Biochemist: The target is Arm9 and the binder is a nanobody, each numbered sequentially along its chain.

Target: MSEFMLTDLTAILRECAGEDDNSALQGDILDVAFDRLGYDSIALMETAGRIQIQYGVPLADDVVVLANTPRELLELVNRSIVDNR

Starting binder: QLQLVESGGGLVQAGGSMRLSCAASGFTDNDLVGWHRQAPGKQRELVAKIIKDLSAYDDSVKGRFTISRDNTKNTVYLQMNSLKVEDTAVYYCAAIRRVLGGYAEYWGQGTQVTVSS

Structural biologist: Every structure and binding outcome here comes from prediction rather than measurement.

Biochemist: The first step mutates binder Ile96, which rests on target Ser41, Ile42 and Met45, to His. Is it predicted to bind more strongly?

Structural biologist: No, it appears to bind far more weakly, so the starting design remains the incumbent. No reliable pose emerges; a polar ring probably suits this largely hydrophobic patch poorly.

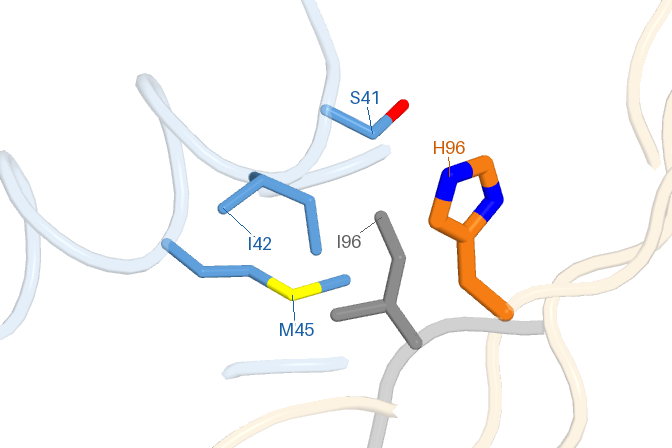
Ile96 to His, with the old side chain gray, the new one orange, and target Ser41, Ile42 and Met45 blue. Only one of the repeated predictions is pictured each time, with dashes for its possible hydrogen bonds; only those that persist from model to model count as bonds in the text.

Biochemist: Binder Leu54, in CDR2, touches target Asp62, Val65 and Leu66. Does Leu54 to Asn make a better binder?

Structural biologist: No, they're predicted to be on par, so Leu stays. Asn touches only Leu66, suggesting the other two contacts are dispensable.

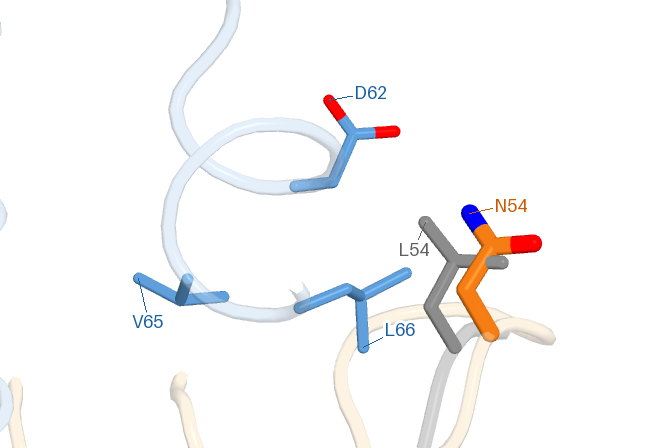
Leu54 to Asn beside target Asp62, Val65 and Leu66.

Biochemist: Binder Leu32 in CDR1 touches target Met45, while Tyr103 in CDR3 touches Met45 and Glu46. Is binding better or worse with Leu32 to Ile plus Tyr103 to Arg?

Structural biologist: Worse; predicted binding drops sharply, with no trustworthy pose. Losing the aromatic ring over Met45 may hurt, but either mutation could be responsible.

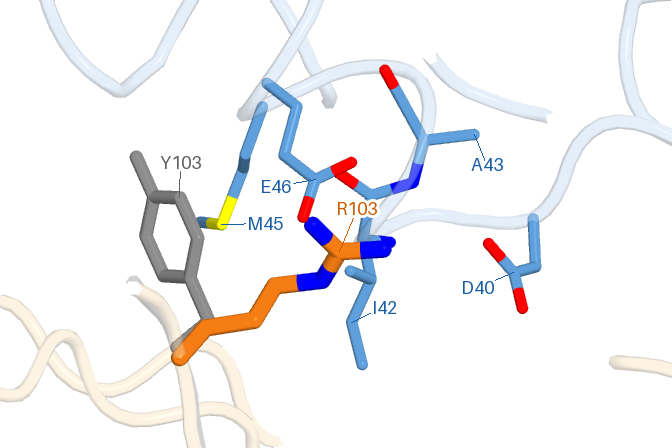
Tyr103 to Arg, overlaid on the earlier pose, near target Ile42, Met45 and Glu46.

Biochemist: Binder Arg98 forms a salt bridge with target Asp61, and binder Glu105 touches target Ile42 near Asp40. Does Arg98 to Leu with Glu105 to Ser strengthen binding?

Structural biologist: No, modelled binding is far weaker, and the placement is uncertain. Losing the bridge may outweigh any relief of repulsion from Asp40.

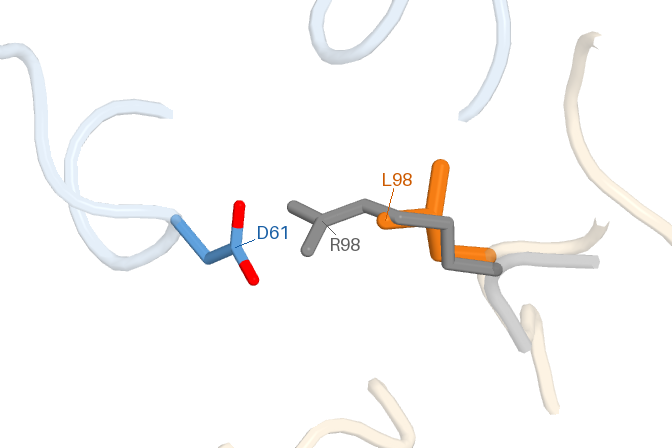
Arg98 to Leu, overlaid on the earlier pose, beside target Asp61.

Biochemist: Is the binder better with Ile96 to Phe and Arg98 to Phe, replacing the residues on the target's Ile42 patch and Asp61?

Structural biologist: No, it's predicted to be much poorer, without a convincing pose. Crowding and the lost charge pair are both plausible causes.

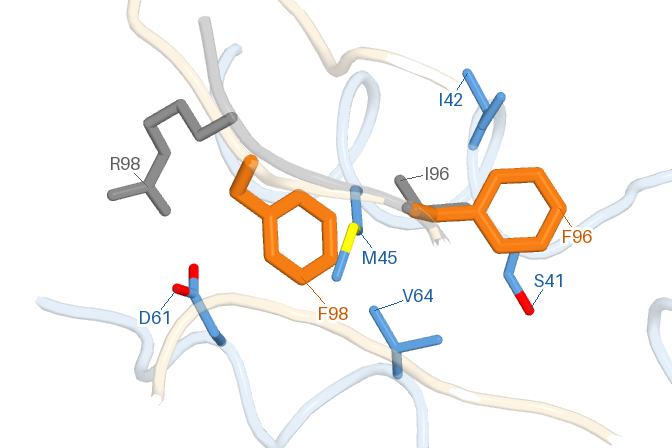
Ile96 to Phe and Arg98 to Phe, overlaid on the earlier pose, near target Ile42, Met45 and Asp61.

Biochemist: Binder Ser55 grazes target Val65. Does Ser55 to Gly help or hurt?

Structural biologist: Neither; predicted binding is about the same, so Ser stays. Gly grazes target Leu66, and binder Ile96 loses target Ser41. The serine side chain probably contributes little.

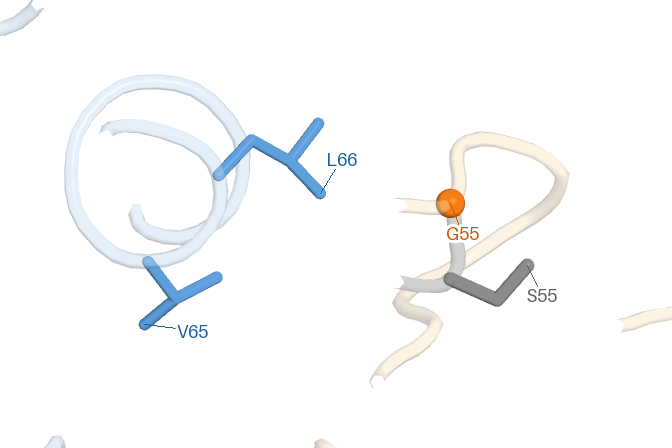
Ser55 to Gly near target Val65 and Leu66.

Biochemist: Back at binder Leu54, against target Asp62, Val65 and Leu66, does Leu54 to Asp bind more strongly?

Structural biologist: No, the prediction is comparable, and the incumbent stands. Asp keeps Leu66 but sits near negative Asp62, while binder Asp58 gains a salt bridge to target Arg36. These effects may offset each other.

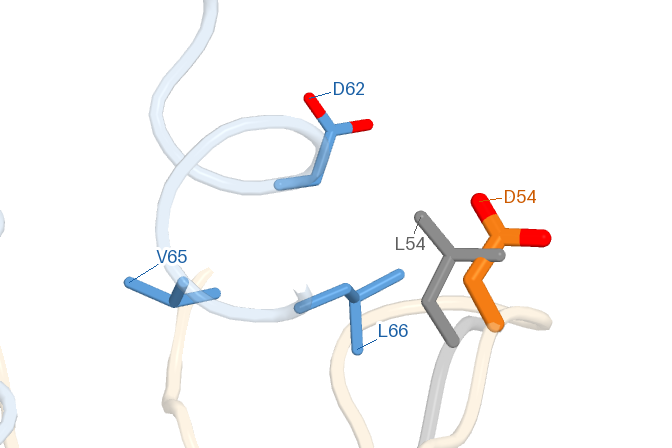
Leu54 to Asp beside target Asp62, Val65 and Leu66.

Biochemist: Does Arg98 to Ile alone, replacing the partner of target Asp61, make a better binder?

Structural biologist: No, it's predicted to be poorer, with no dependable pose. Ile cannot pair with a carboxylate, so this single mutation suggests the salt bridge matters.

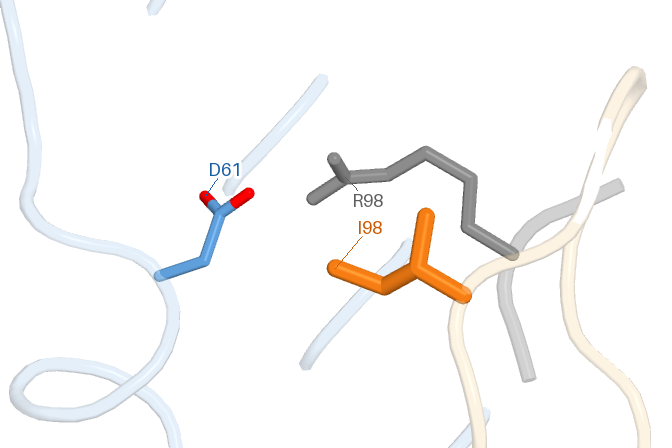
Arg98 to Ile beside target Asp61.

Biochemist: Is binding better or worse with binder Ile96 to Asn, where Ile meets target Ser41, Ile42 and Met45?

Structural biologist: Worse; computed binding drops, and the pose is unresolved. As with His, a polar group seems a poor replacement for branched hydrocarbon.

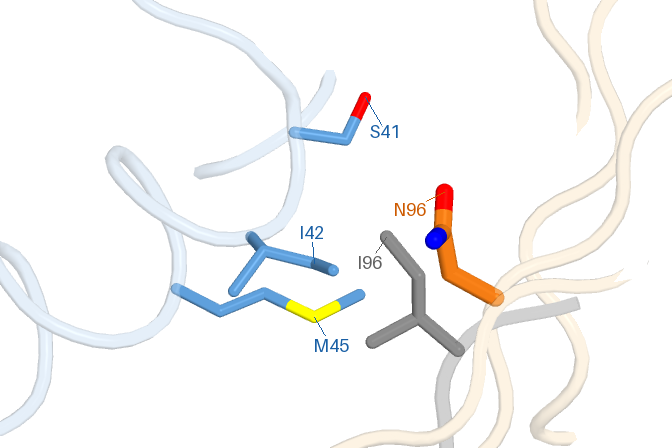
Ile96 to Asn near target Ser41, Ile42 and Met45.

Biochemist: Binder Ile51 lies against target Asp61, Asp62 and Val65, and binder Tyr103 against target Met45 and Glu46. Does Ile51 to Met with Tyr103 to Phe bind more strongly?

Structural biologist: Yes, it's predicted to, and it becomes the incumbent. Both positions keep their partners, and Phe adds target Ile42. Binder Lys52 gains target Asp62, while binder Leu32 loses Met45. Packing may be better, though this step cannot apportion credit.

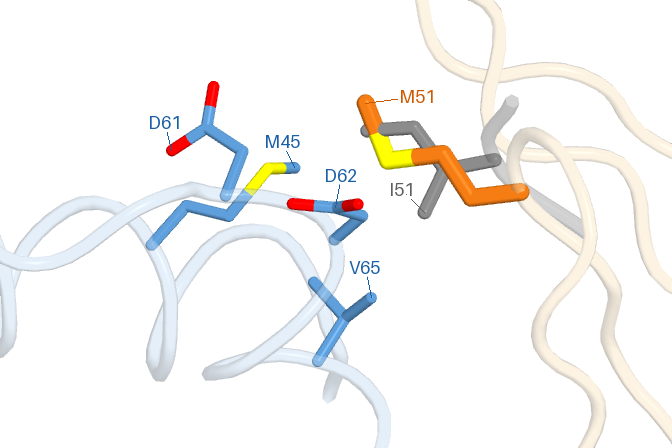
Ile51 to Met near target Met45, Asp61, Asp62 and Val65.

Biochemist: Binder Met51 now touches target Asp61, Asp62 and Val65. Is the reversal, Met51 to Ile, better than the incumbent?

Structural biologist: No, it's a poorer binder in the prediction. Ile retains only Asp62. So Met itself helps alongside Phe103, perhaps because its longer, flexible chain follows the target helix.

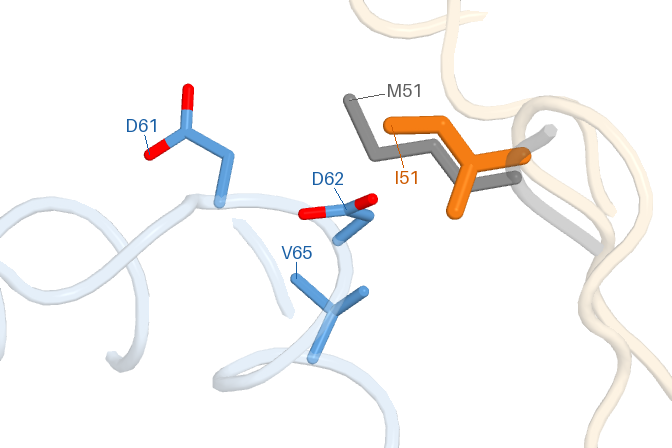
Met51 to Ile beside target Asp61, Asp62 and Val65.

Biochemist: Binder Lys49 hydrogen-bonds to target Ser41 and the Val65 backbone, and binder Arg98 pairs with target Asp61. Does Lys49 to Val with Arg98 to Val help or hurt?

Structural biologist: It hurts; predicted binding falls steeply, leaving no credible pose. Valine side chains can make none of those bonds, although Lys49's share of the loss is unknown.

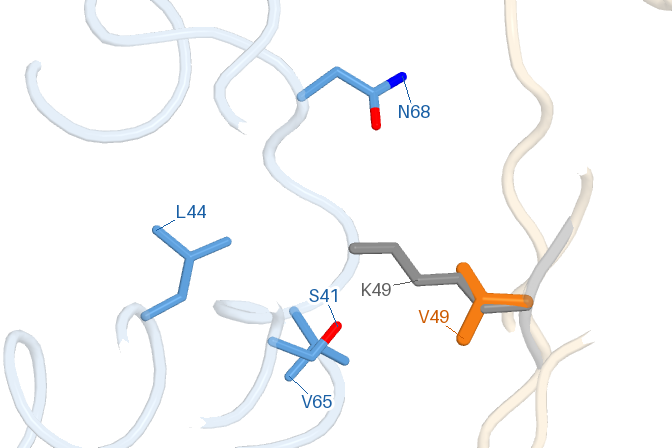
Lys49 to Val, overlaid on the earlier pose, near target Ser41 and Val65.

Biochemist: Binder Ile96 and Glu105 both touch target Ile42. Does Ile96 to Val with Glu105 to Leu strengthen binding?

Structural biologist: No, modelled binding is weaker. Both still touch Ile42, and Val adds target Met45. Among other shifts, binder Met51 loses target Asp62 and binder Lys52 bridges to target Asp61. These mixed changes don't explain the decline.

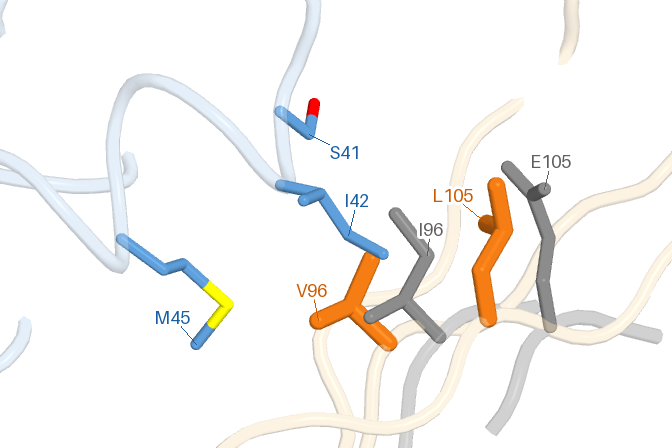
Ile96 to Val and Glu105 to Leu near target Ser41, Ile42 and Met45.

Biochemist: Binder Asp58 sits near the like charge of target Asp35, and binder Ile96 on target Ile42. Does Asp58 to Tyr with Ile96 to Met make a better binder?

Structural biologist: No, it's predicted to be far poorer and cannot be placed reliably. Met may be too long here, or Tyr too bulky.

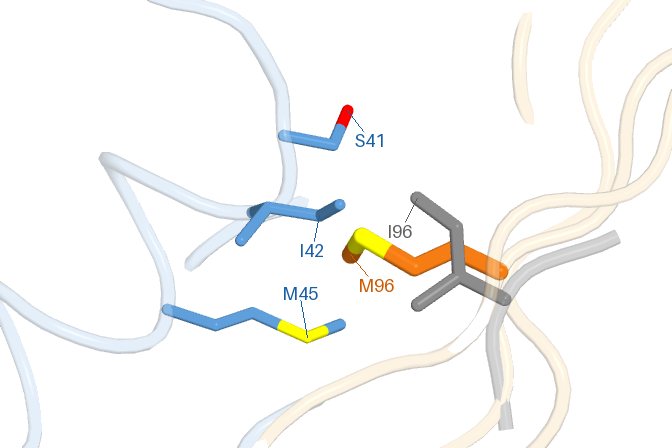
Ile96 to Met near target Ser41, Ile42 and Met45.

Biochemist: Binder Ser55 now skims target Leu66, with Ile96 still on target Ile42. Is binding better or worse with Ser55 to Thr plus Ile96 to Val?

Structural biologist: Better; predicted binding improves, and both carry forward. Thr skims target Val65, and Val96 touches Ile42 and Met45. Binder Leu32 trades target Val65 for Met45 and Val64, binder Lys49 bonds to the Val64 backbone, and binder Lys52 loses target Asp62. The smaller Val may let its neighbours settle, but it also appears in a losing pair, so its own effect is uncertain.

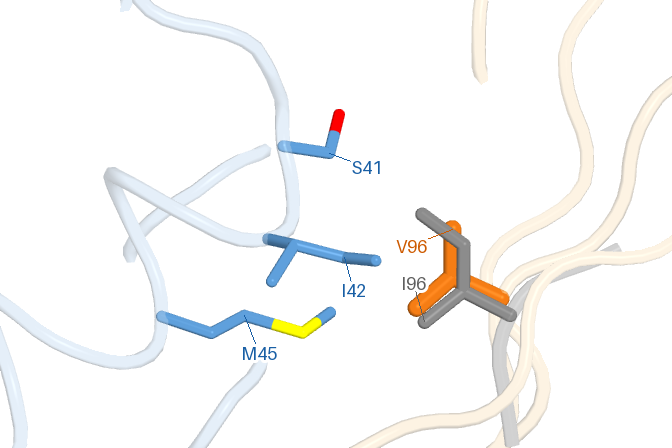
Ile96 to Val near target Ser41, Ile42 and Met45.

Biochemist: In this incumbent, Met51 contacts target Asp61 and Asp62. Does Met51 to Thr bind more strongly?

Structural biologist: No, it's expected to bind far more weakly, with no clear pose. Like Ile, Thr branches near the backbone and probably lacks Met's reach.

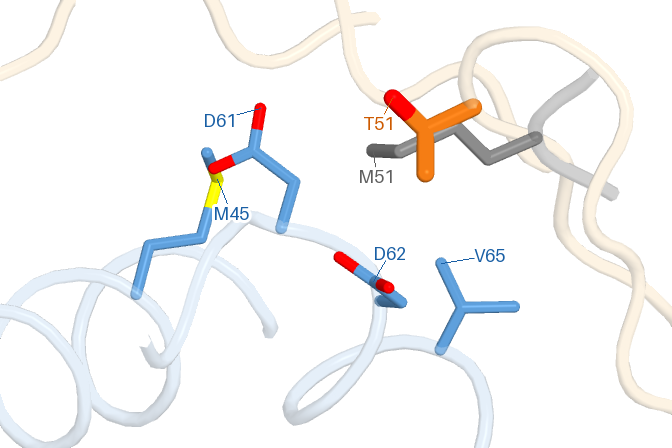
Met51 to Thr near target Met45, Asp61, Asp62 and Val65.

Biochemist: Binder Leu32 rests against target Met45 and Val64. Does Leu32 to His make a better binder?

Structural biologist: No, it's predicted to be much poorer. His keeps both contacts and even hydrogen-bonds to target Ser41. Burying a polar ring against hydrophobic residues may cost more than that bond returns.

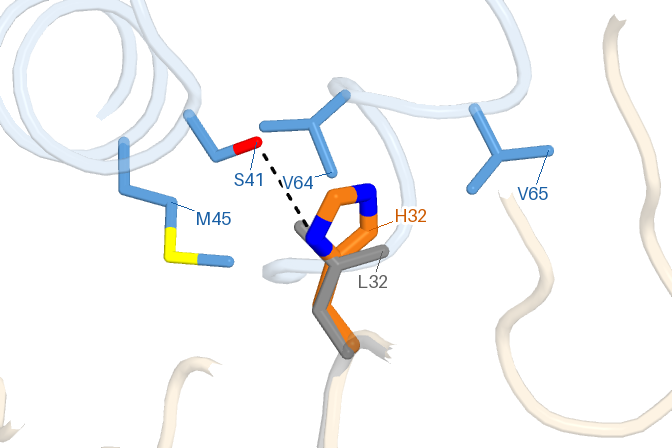
Leu32 to His near target Ser41, Met45 and Val64.

Biochemist: Binder Phe103 covers target Ile42, Met45 and Glu46. Does Phe103 to Trp help or hurt?

Structural biologist: It hurts; computed binding drops. Trp keeps Ile42 and Met45 but exchanges Glu46 for target Asp61, suggesting the larger ring fits less well.

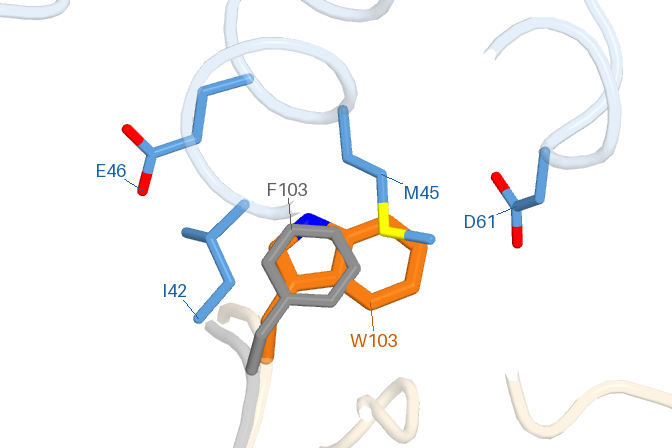
Phe103 to Trp near target Ile42, Met45, Glu46 and Asp61.

Biochemist: Binder Ala56, in CDR2, only brushes target Val65. Does Ala56 to Met strengthen binding?

Structural biologist: Yes, predicted binding is stronger, and the mutation is kept. Met reaches Asn68 in a target loop, probably adding packing that Ala is too short to supply.

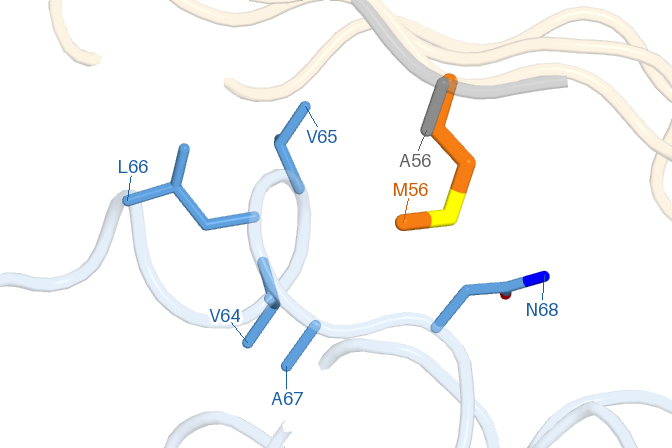
Ala56 to Met near target Val65 and Asn68.

Biochemist: Which design is best overall?

Structural biologist: The one carrying Ile51 to Met, Ser55 to Thr, Ala56 to Met, Ile96 to Val and Tyr103 to Phe. It is predicted to bind far better than the start, with moderate confidence in its interface.

Final binder: QLQLVESGGGLVQAGGSMRLSCAASGFTDNDLVGWHRQAPGKQRELVAKIMKDLTMYDDSVKGRFTISRDNTKNTVYLQMNSLKVEDTAVYYCAAVRRVLGGFAEYWGQGTQVTVSS

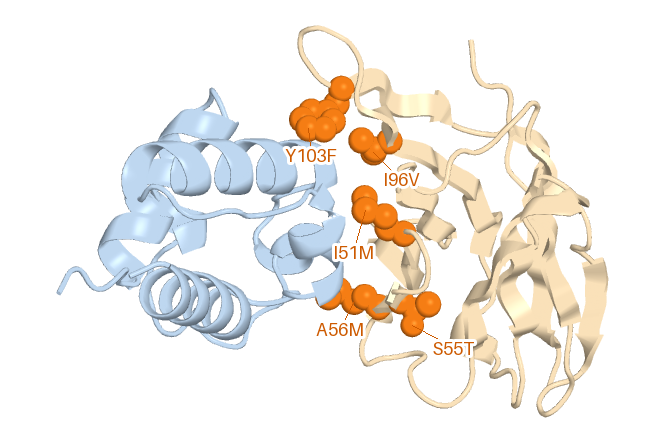
The final complex, with the target pale blue, the binder pale orange and the mutated side chains as orange spheres.

Biochemist: What does this target want from a binder?

Structural biologist: The predictions favor well-sized hydrophobic side chains over the target's helical Ile42 and Met45: binder Leu32, a compact branched residue such as Val96, and Phe103. Along target Asp61 to Asn68, they favor long, flexible Met at binder positions 51 and 56, and positive Arg98 opposite Asp61.

In the final model, binder Lys49 also bonds to the target's Val64 backbone, binder Glu45 and Asp58 pair with target Arg36, and binder Leu46 meets target Asp35, though no step isolates these contacts. Binder positions 54 and 55 appear tolerant.

The predictions argue against polar residues at binder positions 32 and 96, shorter branched ones at 51, Trp at 103, and hydrophobic replacements for Arg98. Extra bulk at 96 also looks unfavorable, although it appears only in paired mutations.